# Designing a minibinder for a two-component system response regulator

The target is a two-component system response regulator from an Acidobacteriota bacterium, possibly a single domain of it.

Target sequence: MGVGKSPTARVIVADDEPLIRWSISEALAREGYHVEEAHNGARMLEHLEKESEHDGLVLLDLKLPDCSDLSLLKMVRKRAPQWGVVLMTAHGTPELAEEALALGALQVLNKPFDIHDIVRIVEDSLGRSST

Starting minibinder sequence: SKLEEIAEYIEKLREYAPDIVAYYQFGDMEAKEKVKEGLKISKKGLKLAKKAGNKDAIATFERFNGLMEKLLQ

All structures and outcomes here are computational predictions about the binding interface, not measurements.

## The binder's first helix and its neighbours

What verdict would you give the binder substitution E15K? Neutral: predicted binding is about flat. The binder's E15, on helix 1, only grazes target R30. Lysine lies against that arginine but also brings two positive charges together, so the added contact and the repulsion may cancel. The starting design remains the running best.

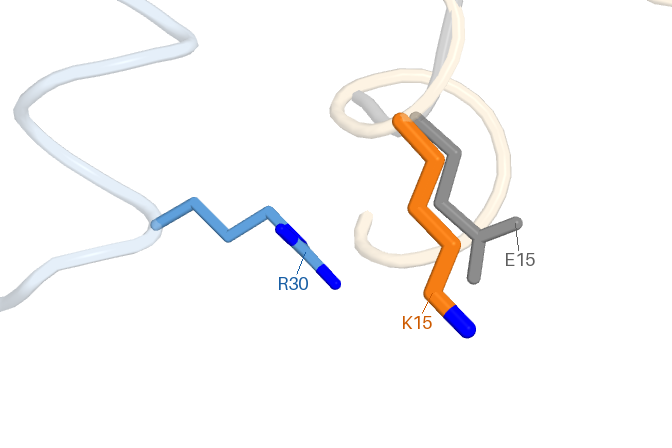
E15K is shown beside target R30, with the old side chain gray, the new one orange and the target's residues blue. Each close-up shows one of several predicted models, with close polar atoms joined by dashes; some don't hold up in repeat predictions, and the text doesn't count them.

Are I20F, V21H and F26V together expected to enhance or reduce affinity? They are expected to reduce it greatly. The binder's I20, V21 and F26 rest against target W22, I115 and P112, respectively, but the variant cannot be placed reliably on the target. The larger rings at positions 20 and 21 may crowd the interface, though no single substitution can be blamed. None is kept.

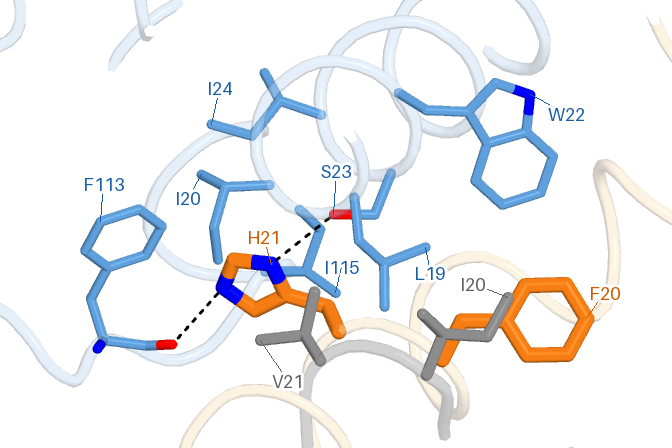
V21H and I20F are shown with target residues including L19, I20, W22 and I115.

If we make F26M alone, do we lose predicted affinity? No, we gain it. Methionine meets target P112 as phenylalanine did, and elsewhere the binder's E15 now leans against target R30. A flexible nonpolar chain may fit around the proline better than a rigid aromatic ring. This variant becomes the running best.

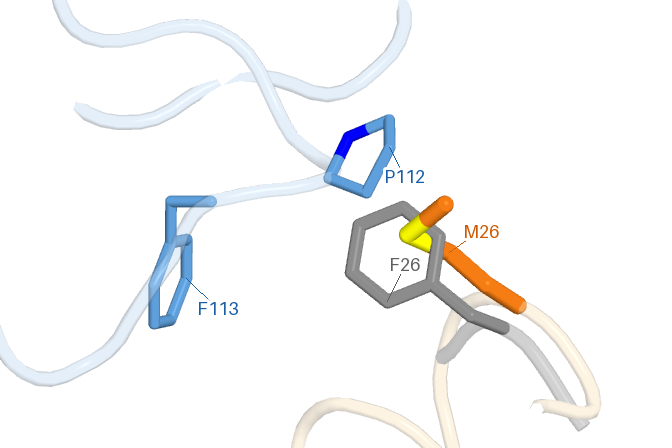
F26M is shown beside target P112 and F113.

Up, down or flat: where does L13G send predicted binding? Down. Binder position 13 has only marginal contact with target W22 either way, so the contacts do not explain the drop. Glycine makes a backbone more flexible and may loosen helix 1. Leucine stays.

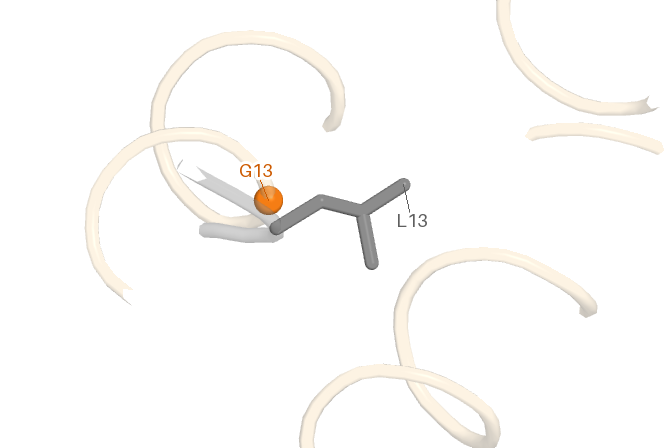
L13G is shown with no target residue near enough to draw.

How would you judge A17E, I20K and L67H together? Very unfavourable: predicted binding falls sharply. In the running best, binder A17 touches target S23, binder I20 touches target W22, and binder L67, on helix 3, covers target P18, L19 and W22. The variant has no dependable bound arrangement, perhaps because charged and polar groups are costly to bury against this mostly nonpolar patch. All three are discarded.

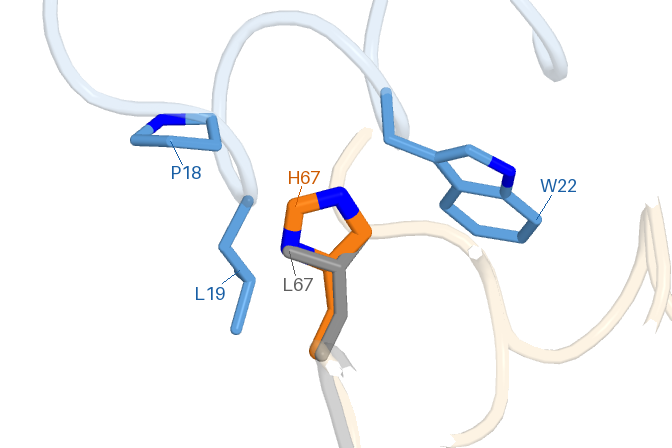
L67H is laid onto the earlier design's pose, beside target P18, L19 and W22.

## Around target L19 and W22

Should we expect V21S with T60F to enhance or reduce affinity? The pair is expected to enhance it. Binder position 21 gives up target F113 but keeps target I115. On helix 3, T60 had no lasting partner, whereas F60 reaches target E26. The binder's A17 also gains target W22, while its E15 loses a salt bridge to target R30. The ring's reach plausibly outweighs the losses, although neither substitution is tested alone. Both are carried forward.

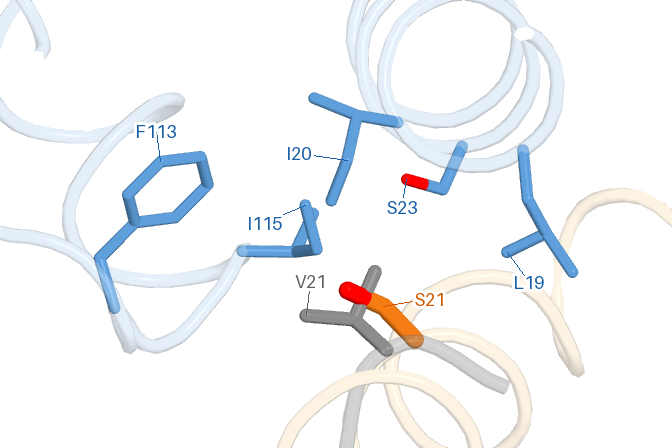
V21S is shown among target L19, I20, S23, F113 and I115.

Does M68Q cost us predicted affinity? Yes, a great deal. The binder's M68, on helix 3, only brushes target L19, and glutamine brushes target L19 and W22. Such faint contacts cannot account for the loss; methionine may instead support the binder's hydrophobic core in a way a polar amide cannot. M68 is retained.

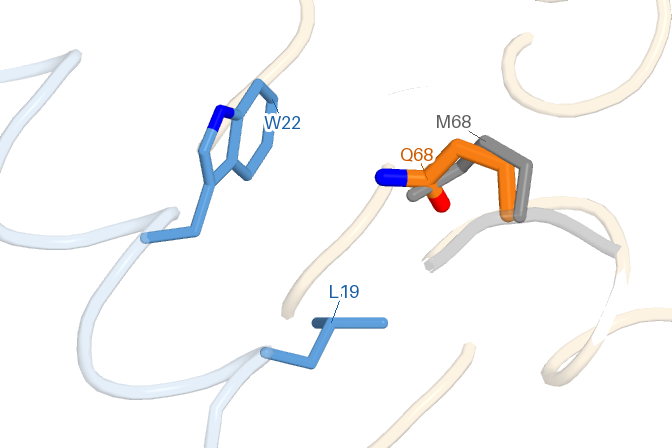
M68Q is shown near target L19 and W22.

Does modelled binding go up, down or stay flat with A17L, P18V, S21V and V35M? Up. Binder L17 keeps alanine's contact with target W22 and exchanges target S23 for E26. Binder V18 meets target I115 and H116, as proline did, and the restored V21 adds target L19 and I20 to I115. Position 35, on helix 2, makes no consistent contact either way.

Elsewhere, binder F60 gains target W22 and binder L67 gains target L19, while binder R14, E15 and I20 lose some packing. Fuller nonpolar coverage may help, as may removing a proline from a helix, but the effects cannot be separated. All four enter the running best.

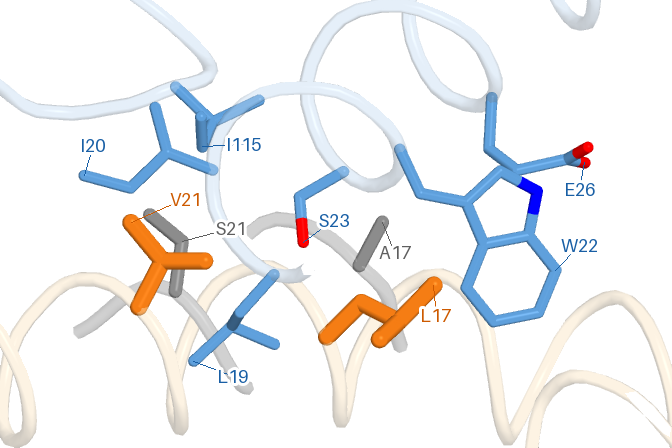
A17L and S21V are shown with target L19, I20, W22, S23, E26 and I115.

## Across the face of helices 1 and 3

What is your verdict on E11D with L71A? Unfavourable: computed binding goes down. The shorter acid at binder position 11 still forms a salt bridge with target R30, but alanine at 71 no longer reaches target L19. Binder L67 also shifts from target L19 to W22. Uncovering that leucine may be the cost, even though binder Y24 and Q25 gain contact with target I20. The pair is dropped.

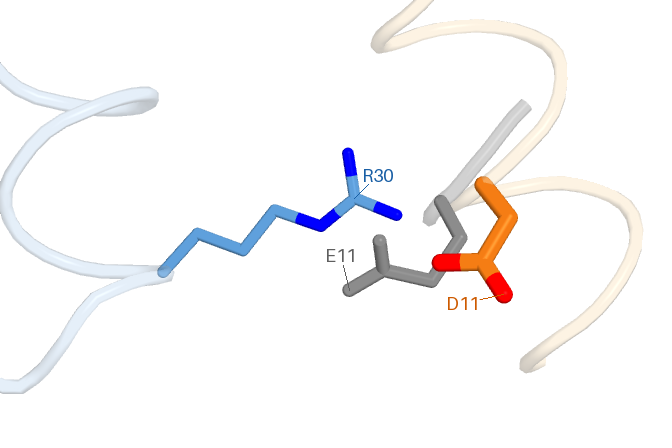
E11D is shown beside target R30.

Would you expect L17I, M35I, K43Y and F60S to strengthen or weaken affinity? They are expected to weaken it severely, and the predicted complex becomes uncertain. Binder positions 35 and 43, on helix 2, had no regular target partners, while L17 and F60 both lay against target W22 and E26. Reshaping one and shrinking the other could undo that shared patch. The running best is unchanged.

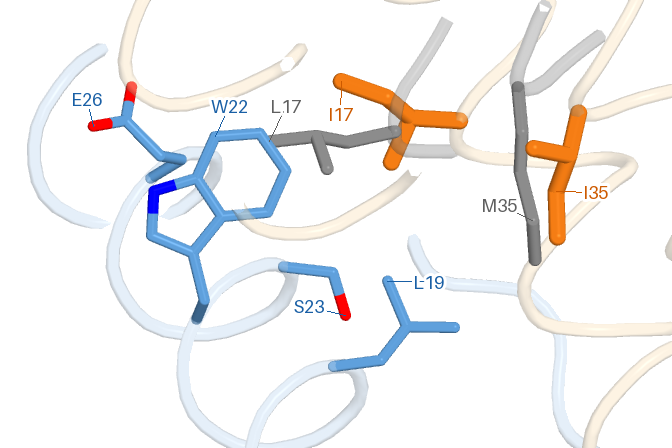
L17I and M35I are shown with target L19, W22, S23 and E26.

If we make Y24V and R63V, do we give up predicted affinity? Yes, it falls steeply. Binder Y24 hydrogen-bonds to target E17 and touches target L19; valine touches target E17 and I20 but has no hydroxyl to donate. At binder position 63, valine keeps target W22 and removes a like charge near target R21, yet forfeits the salt bridge to target E37. Although binder Q25 gains contacts, these apparently cannot replace the polar pairings. Neither substitution is kept.

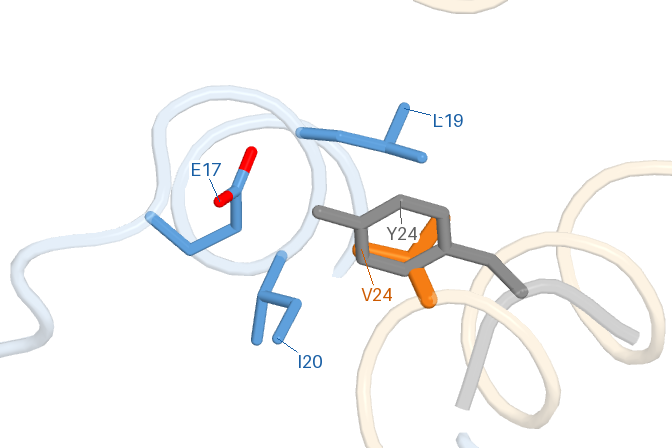
Y24V is shown with target E17, L19 and I20.

Up, down or flat: what do L17A, V18P, I20V and F60W do to predicted binding? Down. Binder position 17 retreats from target W22 and E26 to S23, while proline at 18 keeps target I115 and H116. Binder V20 adds target W22 to L19, and W60 retains the old ring's partners while adding a hydrogen bond to target E26. Binder V21 loses target L19. The gains may not repay the return of alanine and proline to helix 1, and the variant is set aside.

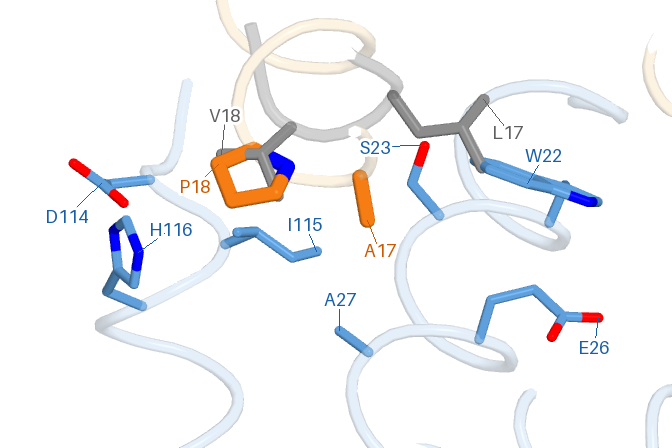
L17A and V18P are shown with target residues including W22, S23, E26, I115 and H116.

How would you rate R14N, I20Y, V21F and R63Y? Strongly unfavourable: predicted binding drops, with no trustworthy placement on the target. The substitutions remove the binder arginines that paired with target E26 and E37. They also put bulky rings where binder I20 met target L19 and binder V21 nestled among target L19, I20 and I115. Lost charge pairing and crowding are both plausible causes. The running best stands.

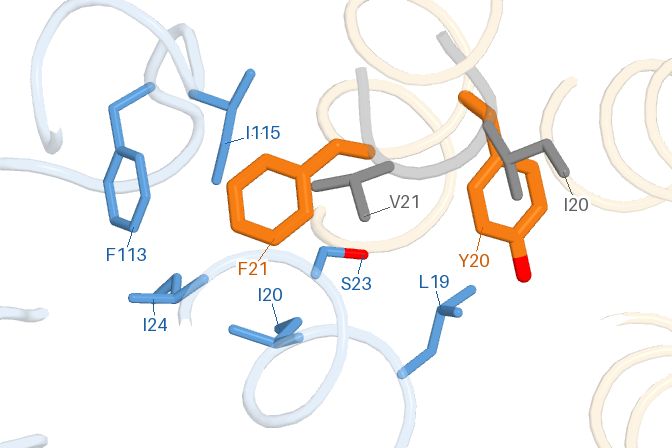
V21F and I20Y are shown with target residues including L19, I20, F113 and I115.

Is the combination E15K, F60I, F64P and L71A expected to raise or lower affinity? It is expected to lower it. Binder position 15 loses its salt bridge to target R30, position 60 lets go of target W22 and E26, and position 71 now scarcely reaches target L19. Proline at 64 still meets target W22 but may distort helix 3. New contacts from binder L13, L17 and I20 seem insufficient to compensate, and nothing is carried forward.

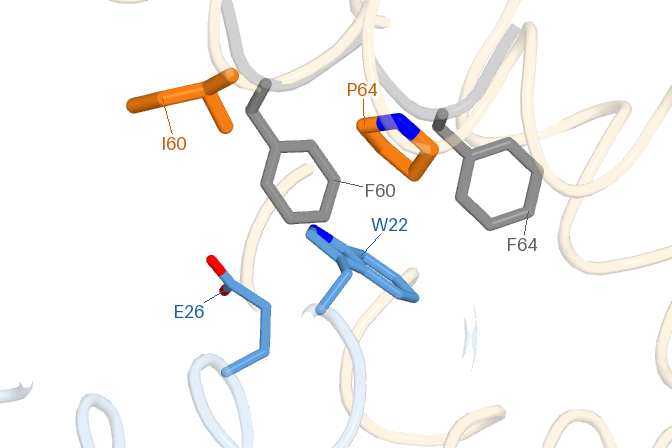
F60I and F64P are shown beside target W22 and E26.

Do we lose modelled affinity with I20V, Y24W, F60H and R63L? Yes, heavily, and the bound geometry is too uncertain to read. Binder I20 and Y24 both touched target L19, and binder F60 covered target W22 and E26. Besides altering those surfaces, the variant removes the hydroxyl that bonded to target E17 and the charge that paired with target E37. Any of these could contribute, and all four substitutions are left behind.

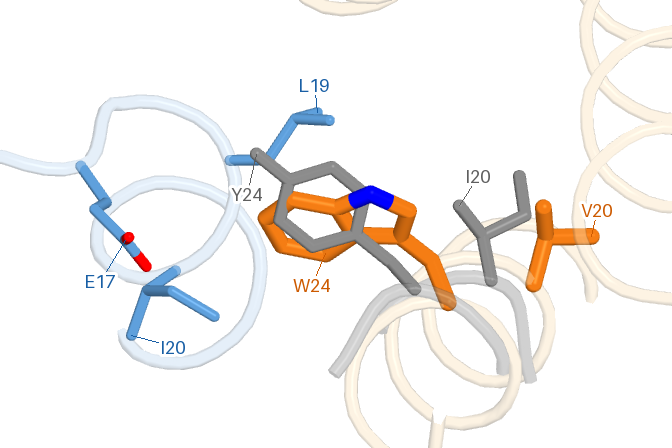
Y24W and I20V are shown with target E17, L19 and I20.

## The flanks at target R30 and I115

Which way does predicted binding move with K12T, R14M and A22L: up, down or neither? Up. Binder R14 formed a salt bridge with target E26 while lying against target R30; methionine spreads across target E26, A27 and R30. A neutral chain may suit the hydrocarbon portions of these residues without placing another positive charge beside the target's arginine.

Binder position 12 stays off the interface, and L22 newly skims target P112 and F113. Elsewhere, binder Y24 and L67 gain target I20 and W22, respectively, while binder E11, V18 and L67 lose their links to target R30, I115 and L19. Credit belongs to the set, which joins the running best.

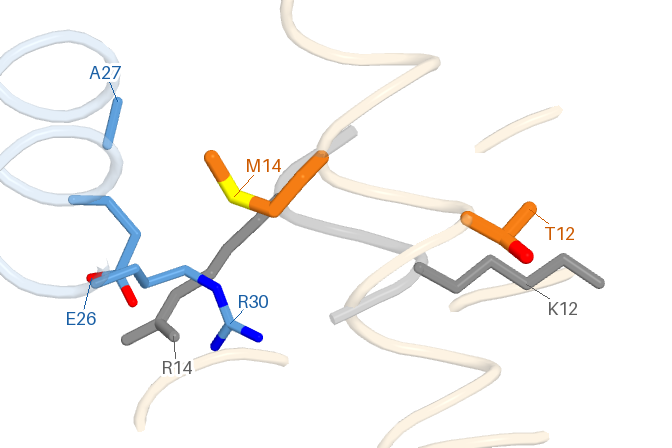
R14M and K12T are shown with target E26, A27 and R30.

What verdict fits V18I, V21I, F60Y and L71M? Unfavourable: predicted binding declines. Binder I18 adds target I115, binder I21 adds target S23, and Y60 keeps target W22 and E26. Binder M71 has only a glancing contact with target L19, though binder L67 regains that residue. The weaker contact at 71 may matter, but the contacts offer no clear explanation. The variant is not adopted.

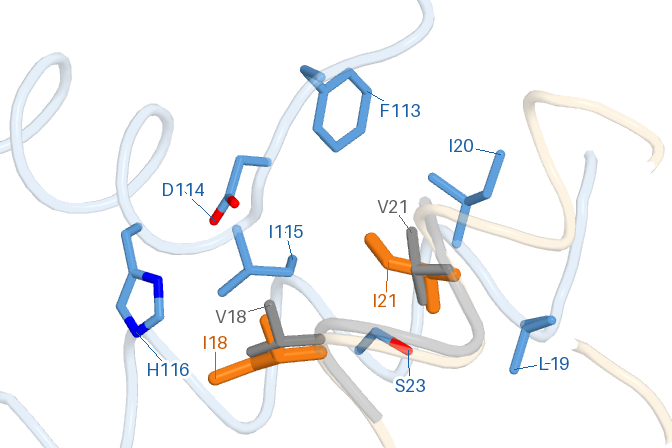
V21I and V18I are shown with target residues including L19, S23, I115 and H116.

## The whole interface

The best design overall carries K12T, R14M, A17L, P18V, A22L, F26M, V35M and T60F. It is predicted to bind far better than the start, with a confidently modelled interface.

Final sequence: SKLEEIAEYIETLMEYLVDIVLYYQMGDMEAKEKMKEGLKISKKGLKLAKKAGNKDAIAFFERFNGLMEKLLQ

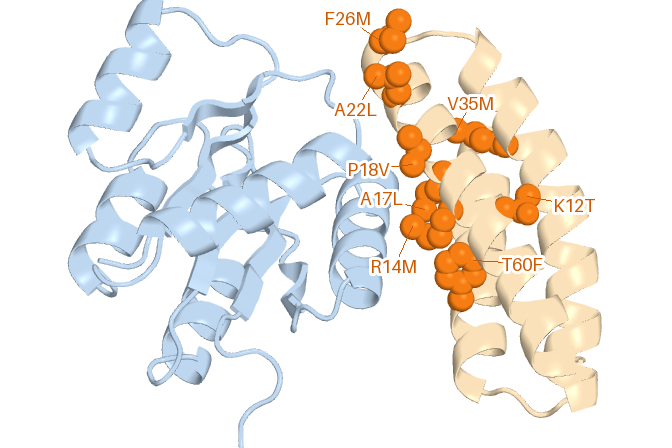
The final complex is shown with the target pale blue, the binder pale orange and the side chains that differ from the start as orange spheres.

The predictions favour a broad nonpolar face on binder helices 1 and 3. Binder L17, F60, F64 and L67 surround target W22, while binder I20, V21 and L71 cover target L19. Toward the edges, they favour flexible methionines at binder position 14, against target E26, A27 and R30, and at 26, against target P112, with binder V18 beside target H116. Only F26M shows its benefit in isolation.

The favoured designs also preserve specific polar pairings: binder Y24 hydrogen-bonds to target E17, binder Q25 to the backbone of target F113, and binder R63 forms a salt bridge with target E37. Every variant replacing Y24 or R63 fares far worse, though always with other substitutions present; Q25 is never varied.

On similarly grouped evidence, the predictions discourage rings at binder positions 20 and 21, charges at 17 and 20, and replacing F60 or L71. Single substitutions argue against glycine at 13 and glutamine at 68, suggesting that nonpolar side chains just behind the interface deserve as much care as those within it.